# Designing a minibinder for a YozE family protein

The target is a YozE family protein from Limosilactobacillus.

Target sequence: MNFNSWIKQFLNEDSPYGDLARDIQRDQDFPKNVTSWSQIENHFPNAYVTDVAQSAFEDYEASAFL

Starting binder: DEEEEEIEKLEELIELFERRQKRRGRRKDRGVRRRALKTLRRTFREKIEIFEENEDSPEAREILKQAREVLDSIEEELERLQ

This is the structural model for those sequences.
């Protein structure tokens, strides 16, 4: 499973991950088939959003162990 | 064999946790910290439960002990963030 698909579970949440999921869905220039942090680390508008995204990506990595 | 593969996966998961703890001192949203810990808690709980059915060697018992210690730490931190 790639990050793009994984983040969609939060689309309807009122939370930072929900905000992120909706931002990614609206962003036509966001990389597709993301499986590594390096693919997206520079695609966020500021340090706060980047930190939220990095936490989400780490959660995605942890979920792969299930 | 399958036990050895599961030991390696659990070692990798523990390393992932340790890497995340090194980032933990940075400024972060409290809700984001709680969510990250809840994901790790769920992952460790499920992995430990599966692995307990296969603790047939000293190596398996040792890594399971380490995983349980990590889970305890996660649960303590989540309690502090309530």
């Amino acid at each position: 499973m790639n990050f793009n698909s994984w983040i969609k579970q939060f689309l309807n949440e009122d939370s930072p991950y929900g905000d992120l999921a909706r931002d990614i869905q609206r962003d036509q220039d966001f990389p597709k088939n993301v499986t590594s942090w390096s693919q997206i680390e520079n695609h966020f508008p500021n340090a706060y959003v980047t930190d939220v995204a990095q936490s989400a990506f780490e959660d995605y990595e942890a979920s792969a162990f299930l | 064999d399958e036990e050895e593969e599961e030991i390696e996966k659990l070692e990798e998961l523990i390393e992932l946790f340790e890497r995340r703890q090194k980032r933990r001192g940075r400024r972060k949203d409290r809700g984001v910290r709680r969510r990250a810990l809840k994901t790790l808690r769920r992952t460790f709980r499920e992995k430990i439960e599966i692995f307990e059915e296969n603790e047939d060697s000293p190596e398996a018992r040792e890594i399971l002990k380490q995983a349980r210690e990590v889970l305890d730490s996660i649960e303590e931190e989540l309690e502090r963030l309530q």

Every structure and outcome here is a computed prediction, with no input from binding measurements.

## Phenylalanine in place of Glu12, lysine in place of Leu40

Of the two, the starting design is predicted to bind better than this variant. Neither has a reliable placement on the target, so contacts cannot explain the difference. The starting design remains the reference, meaning the best design so far.

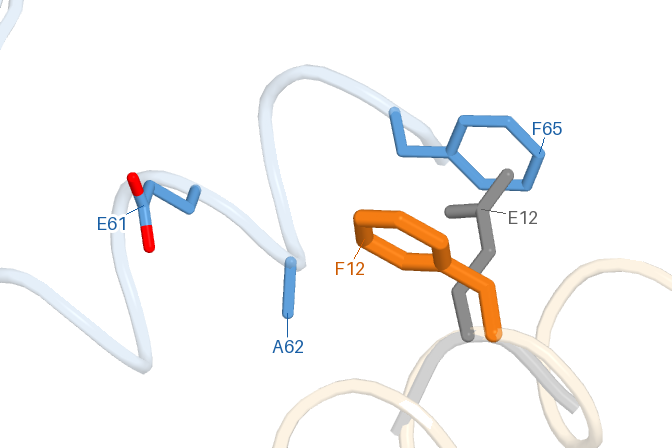
Binder position 12 near target Glu61, Ala62 and Phe65, with the old binder overlaid on the new pose (old side chain gray, new orange, target residues blue). Only one of the repeated predictions is pictured each time, with dashes for its possible hydrogen bonds; a bond that most other predictions lack is treated as absent in the text.

## Leucine in place of Thr39

This change is predicted to help binding. The previously unsettled binder takes up a defined position, with Leu39 on its second helix resting against the target's Asp59 and Ala62. A longer, nonpolar side chain probably covers the small alanine better than threonine can. The variant becomes the reference.

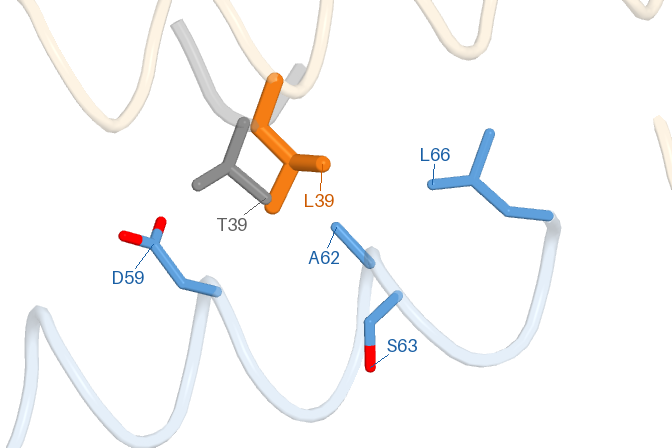
Leucine replacing Thr39, with target Asp59, Ala62, Ser63 and Leu66.

## Lysine in place of Arg35, alanine in place of Arg42

With these changes, predicted recognition deteriorates sharply. In the reference, Arg35 lies against the target's Phe10 and Tyr17 and forms a salt bridge with its Glu13, while Arg42 leans on target Leu66. The variant has no dependable pose, and either change could be responsible.

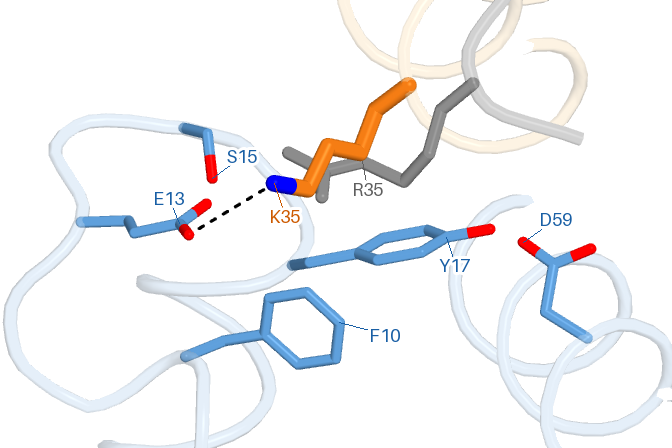
Lysine replacing Arg35, with target Phe10, Glu13, Ser15, Tyr17 and Asp59.

## Histidine in place of Arg23

The reference is the better predicted binder. Its Arg23, in the loop between the helices, forms salt bridges with the target's Asp51 and Glu58 and hydrogen bonds with Gln54 and Ser55. Histidine, shorter and mostly uncharged, probably cannot sustain that network, and the placement becomes uncertain.

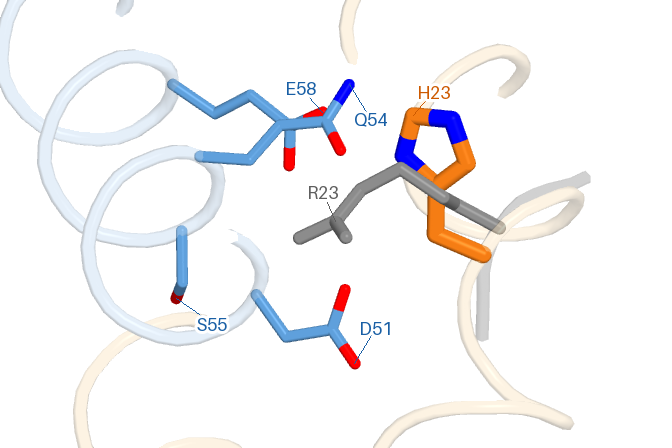
Histidine replacing Arg23, with target Asp51, Gln54, Ser55 and Glu58.

## Phenylalanine in place of Leu39

This change seems to hurt modelled binding badly. Leucine's fit against the target's Asp59 and Ala62 gives way to a complex with no settled arrangement. The rigid ring may be too bulky here, and leucine stays.

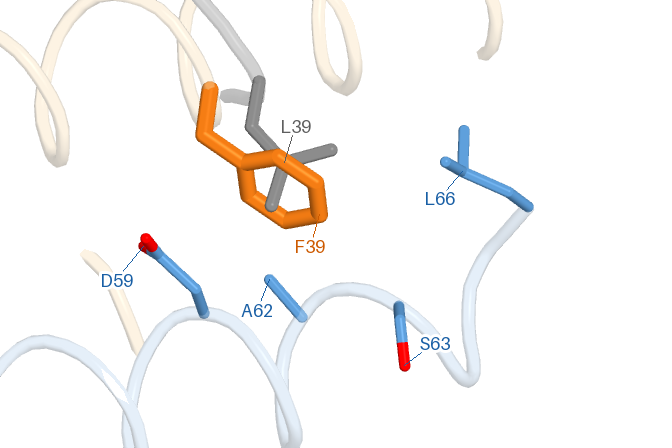
Phenylalanine replacing Leu39, with target Asp59, Ala62, Ser63 and Leu66.

## Valine in place of Thr43

Once this change is made, predicted recognition improves greatly. Both side chains sit on the second helix against the target's Phe65 and Leu66. They are nearly the same shape, so the gain probably comes from removing a polar hydroxyl from a hydrophobic contact. This variant is the new reference.

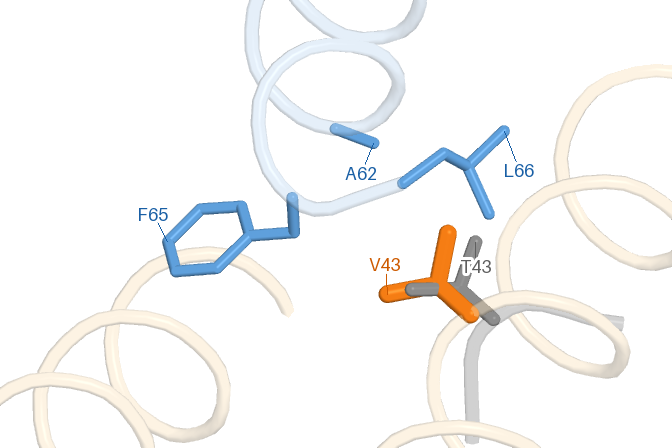
Valine replacing Thr43, with target Ala62, Phe65 and Leu66.

## Valine in place of Arg20

The reference is predicted to bind far better than this variant. Arg20, on the first helix, forms salt bridges with the target's Glu58 and Asp59. Valine still touches Glu58 but cannot pair with either charge. The binder's Arg19 gains a salt bridge to target Glu61, which apparently does not compensate.

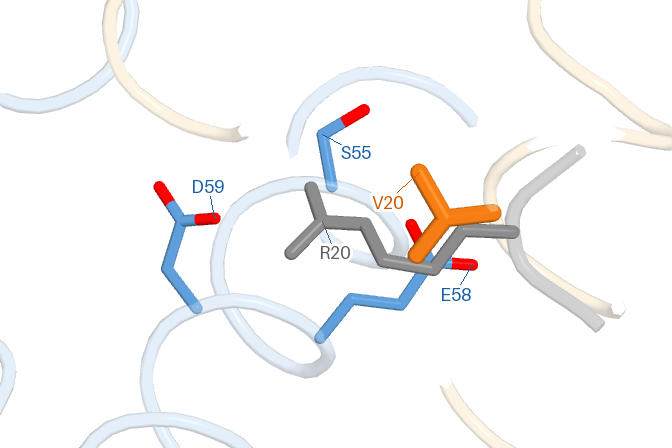
Valine replacing Arg20, with target Ser55, Glu58 and Asp59.

## Glutamine in place of Lys47

This change seems not to matter for predicted binding. Both residues hydrogen-bond to the backbone of the target's Phe65, suggesting that the charge is dispensable. Glutamine loses lysine's packing on Phe65, while the binder's Lys9 picks up contact there. The reference keeps Lys47.

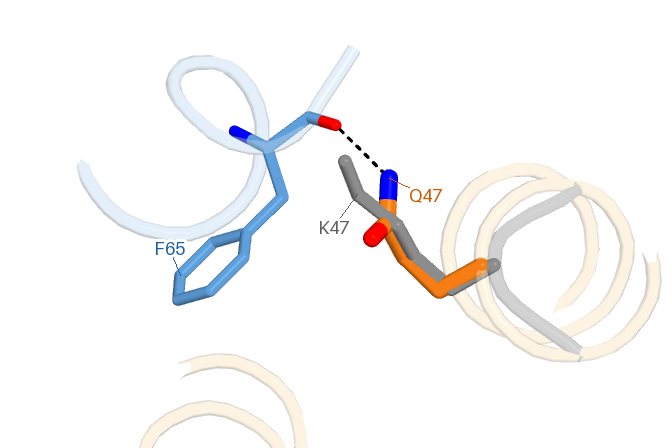
Glutamine replacing Lys47, with target Phe65.

## Tyrosine in place of Leu16, arginine in place of Ala36

Should both changes be made, recognition is expected to deteriorate severely. In the reference, Leu16 nestles against the target's Glu61, Ala62 and Phe65, and Ala36 grazes its Asp59. The variant cannot be placed reliably. Both replacements are larger, so crowding at either site is plausible.

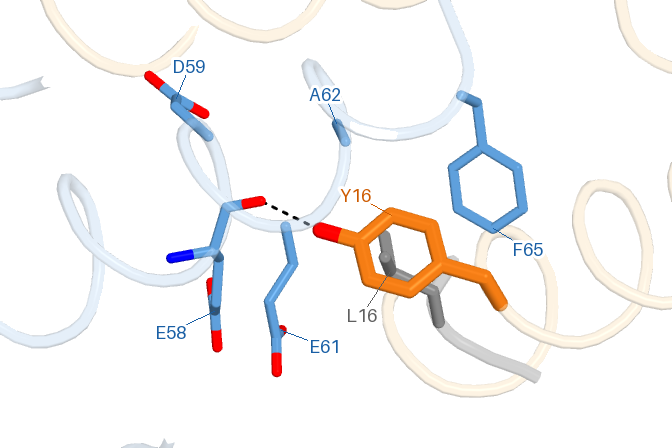
Tyrosine replacing Leu16, with target Glu58, Asp59, Glu61, Ala62 and Phe65.

## Isoleucine in place of Arg19, arginine in place of Lys47

Of the two designs, the reference has the better predicted binding. Arg19 only brushes the target's Glu61, and isoleucine makes no lasting contact. Arg47 loses the hydrogen bond to the target's Phe65 backbone. Elsewhere, binder Leu16 leaves target Glu61 and Ala62, and binder Arg20 trades Glu58 for Glu61. Neither change can be singled out.

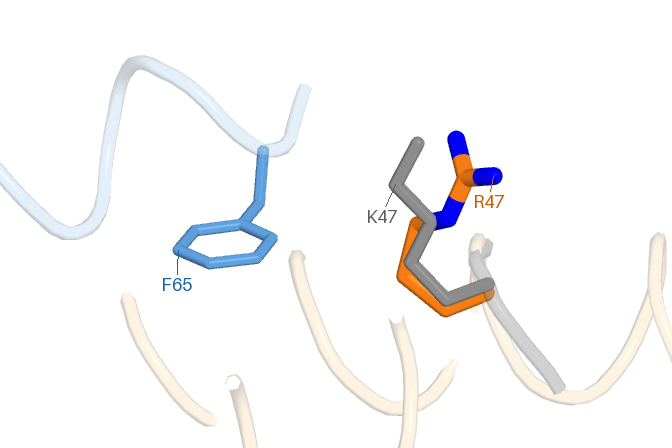
Arginine replacing Lys47, with target Phe65.

## Histidine in place of Arg20, leucine in place of Val43

This pair is predicted to hurt binding greatly, and no trustworthy pose remains. Histidine is poorly suited to replace arginine's salt bridges with the target's Glu58 and Asp59, and leucine may crowd its Phe65 and Leu66. The earlier valine at position 20 makes the lost arginine a suspect, without clearing leucine.

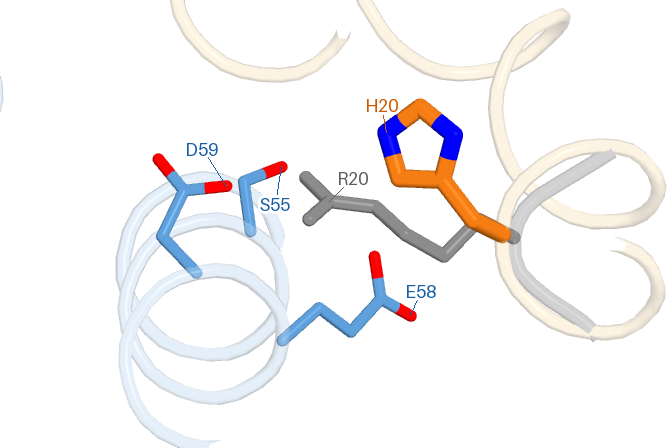
Histidine replacing Arg20 by target Ser55, Glu58 and Asp59, with the variant overlaid on the earlier pose.

## Alanine in place of Val43

With this change, predicted recognition continues essentially unaltered. Alanine only just reaches the target's Phe65 and Leu66, where valine packs properly. This supports the inference that threonine's hydroxyl was the problem, and that being nonpolar matters more than filling the space. The reference keeps valine.

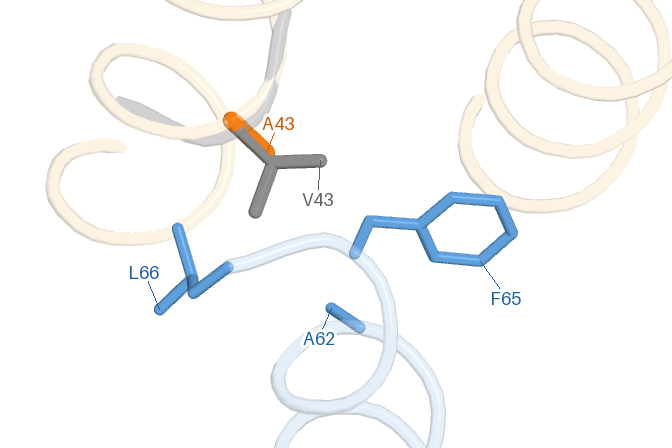
Alanine replacing Val43, with target Ala62, Phe65 and Leu66.

## Phenylalanine in place of Leu39, alongside Val43

The reference is by far the better predicted binder. This time the ring has a defined position, adding the target's Ser63 and Leu66 to leucine's partners, Asp59 and Ala62. However, binder Leu16 loses target Ala62, and binder Arg23 loses Asp51 and Ser55. The ring's bulk seems to gain local contact by disturbing the wider interface.

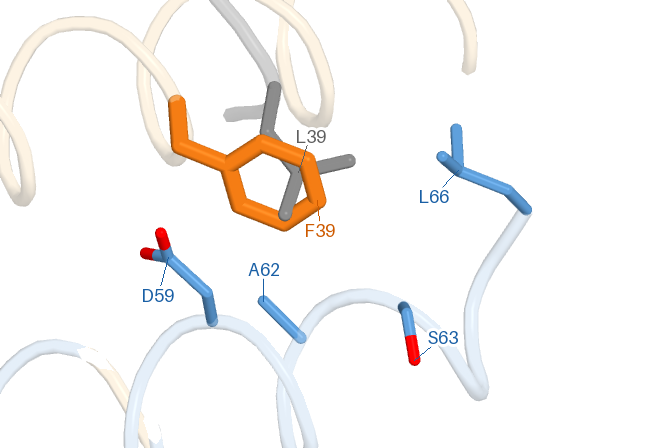
Phenylalanine replacing Leu39 in the Val43 design, with target Asp59, Ala62, Ser63 and Leu66.

## Isoleucine in place of Val32, glutamine in place of Lys47

Together these changes seem to help predicted binding. Ile32, like valine, packs against the target's Pro16 and Tyr17. Gln47 keeps the hydrogen bond to the target's Phe65 backbone, and binder Lys9 again meets Phe65. Since glutamine alone made little difference, the gain likely comes from isoleucine, whose extra carbon may fit the two rings more snugly. Both changes enter the reference.

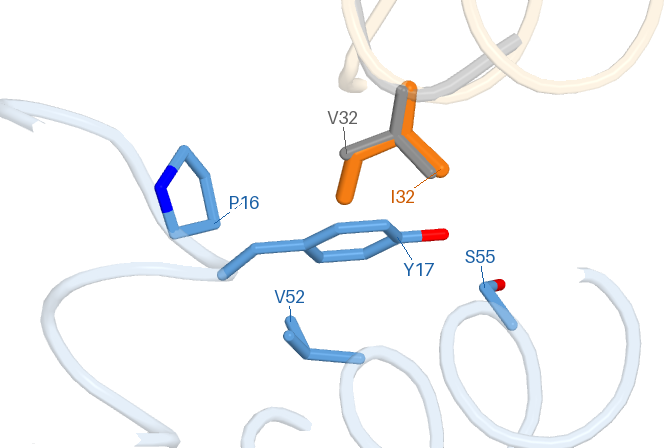
Isoleucine replacing Val32, with target Pro16, Tyr17, Val52 and Ser55.

## Threonine in place of Glu46

After this change, modelled recognition stays about the same. Either side chain merely skims the target's Leu66, so this peripheral position probably contributes little. Glu46 is retained.

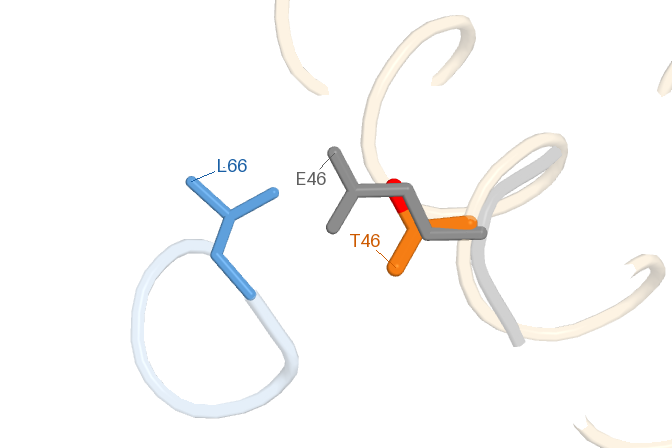
Threonine replacing Glu46, with target Leu66.

## Arginine in place of Lys9, lysine in place of Arg23

The reference is predicted to outperform this variant. Arg9 keeps lysine's packing on the target's Phe65 and adds a backbone hydrogen bond. Lys23 retains only the salt bridge to target Glu58, losing Asp51, Gln54 and Ser55, although binder Arg27 steps in at Ser55 and Glu58. The thinner network at position 23 is the likelier cause, but the changes are not separated.

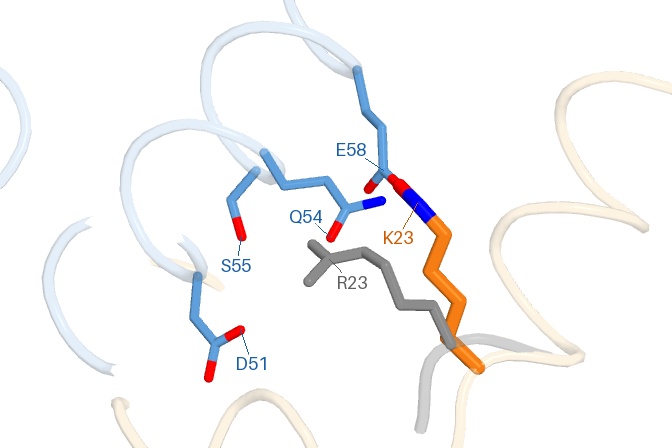
Lysine replacing Arg23, with target Asp51, Gln54, Ser55 and Glu58.

## Serine in place of Lys9

This change seems very harmful to predicted binding, leaving the binder's position uncertain. Lysine's long chain lies against the target's Phe65, which serine is probably too short to reach. That contact alone hardly explains so large a loss, since the previous reference managed without it.

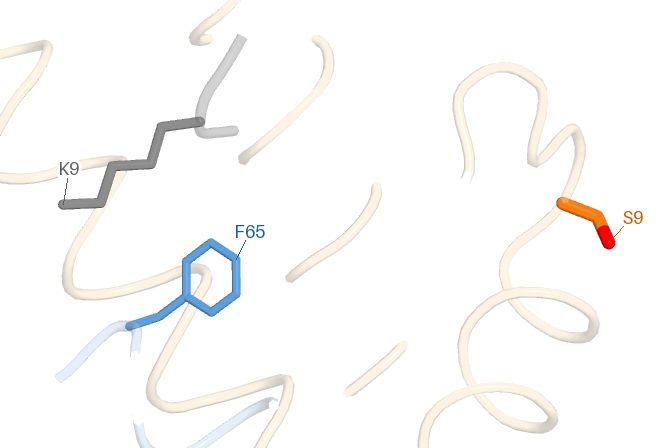
Serine replacing Lys9 by target Phe65, with the variant overlaid on the earlier pose.

## Serine in place of Leu16, phenylalanine in place of Arg35

With both changes, recognition is expected to fall steeply, and no convincing pose emerges. Serine lacks the hydrocarbon surface that Leu16 sets against the target's Glu61 and Ala62. Phenylalanine cannot reproduce Arg35's salt bridge with target Glu13. How the loss divides between them is unknown.

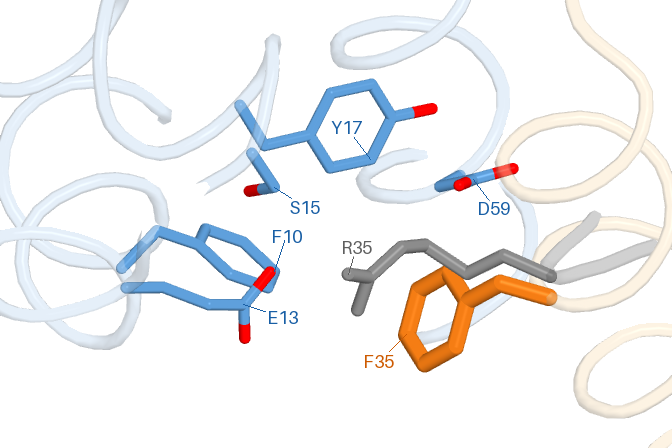
Phenylalanine replacing Arg35 by target Phe10, Glu13, Ser15, Tyr17 and Asp59, with the variant overlaid on the earlier pose.

## Lysine in place of Arg42

Neither design is clearly the better predicted binder. Both side chains rest on the target's Leu66, probably through the hydrocarbon stretch they share. The reference keeps arginine.

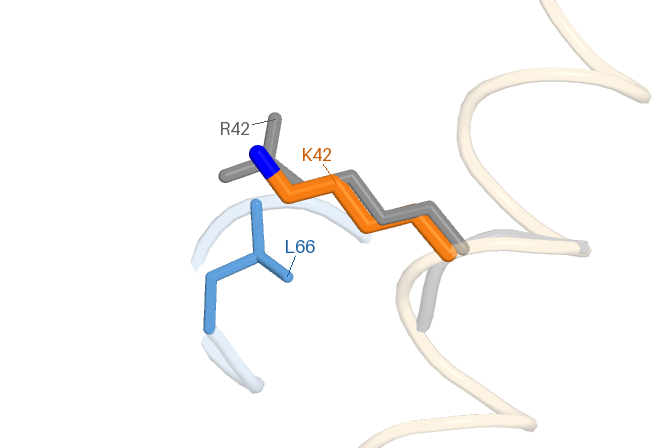
Lysine replacing Arg42, with target Leu66.

## The final design and what the target wants

The best design carries Ile32, Leu39, Val43 and Gln47. It is predicted to bind far better than the starting design, with a confidently modelled interface.

Final binder: DEEEEEIEKLEELIELFERRQKRRGRRKDRGIRRRALKLLRRVFREQIEIFEENEDSPEAREILKQAREVLDSIEEELERLQ

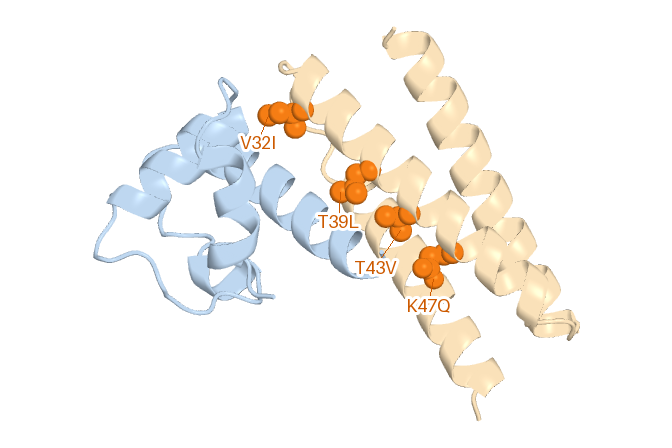
The final complex, with the target pale blue, the binder pale orange and side chains that differ from the start shown as orange spheres.

The predictions favor arginines facing the target's acidic residues. Binder Arg20 pairs with Glu58 and Asp59, while Arg23 links Asp51, Gln54, Ser55 and Glu58, with Arg27 also reaching Asp51. Binder Arg35 pairs with target Glu13 and lies against Tyr17. The evidence is clearest at positions 20 and 23, because Arg35 is only ever changed in pairs.

They also favor nonpolar side chains of modest size: isoleucine at binder position 32 against the target's Pro16 and Tyr17, leucine at 39 and probably at 16 around its Ala62, and valine or alanine at 43 beside its Phe65 and Leu66.

Target Phe65 is further enclosed by the binder's Lys9, Glu12 and Leu13, and its backbone accepts a hydrogen bond from glutamine or lysine at position 47. Beside target Leu66, binder position 42 tolerates arginine or lysine, and position 46 glutamate or threonine.

The predictions argue against threonine at binder positions 39 and 43, phenylalanine at 39, serine at 9, and giving up the arginines at 20 and 23. Extra contacts at one position are no advantage if they come at the expense of the rest of the interface.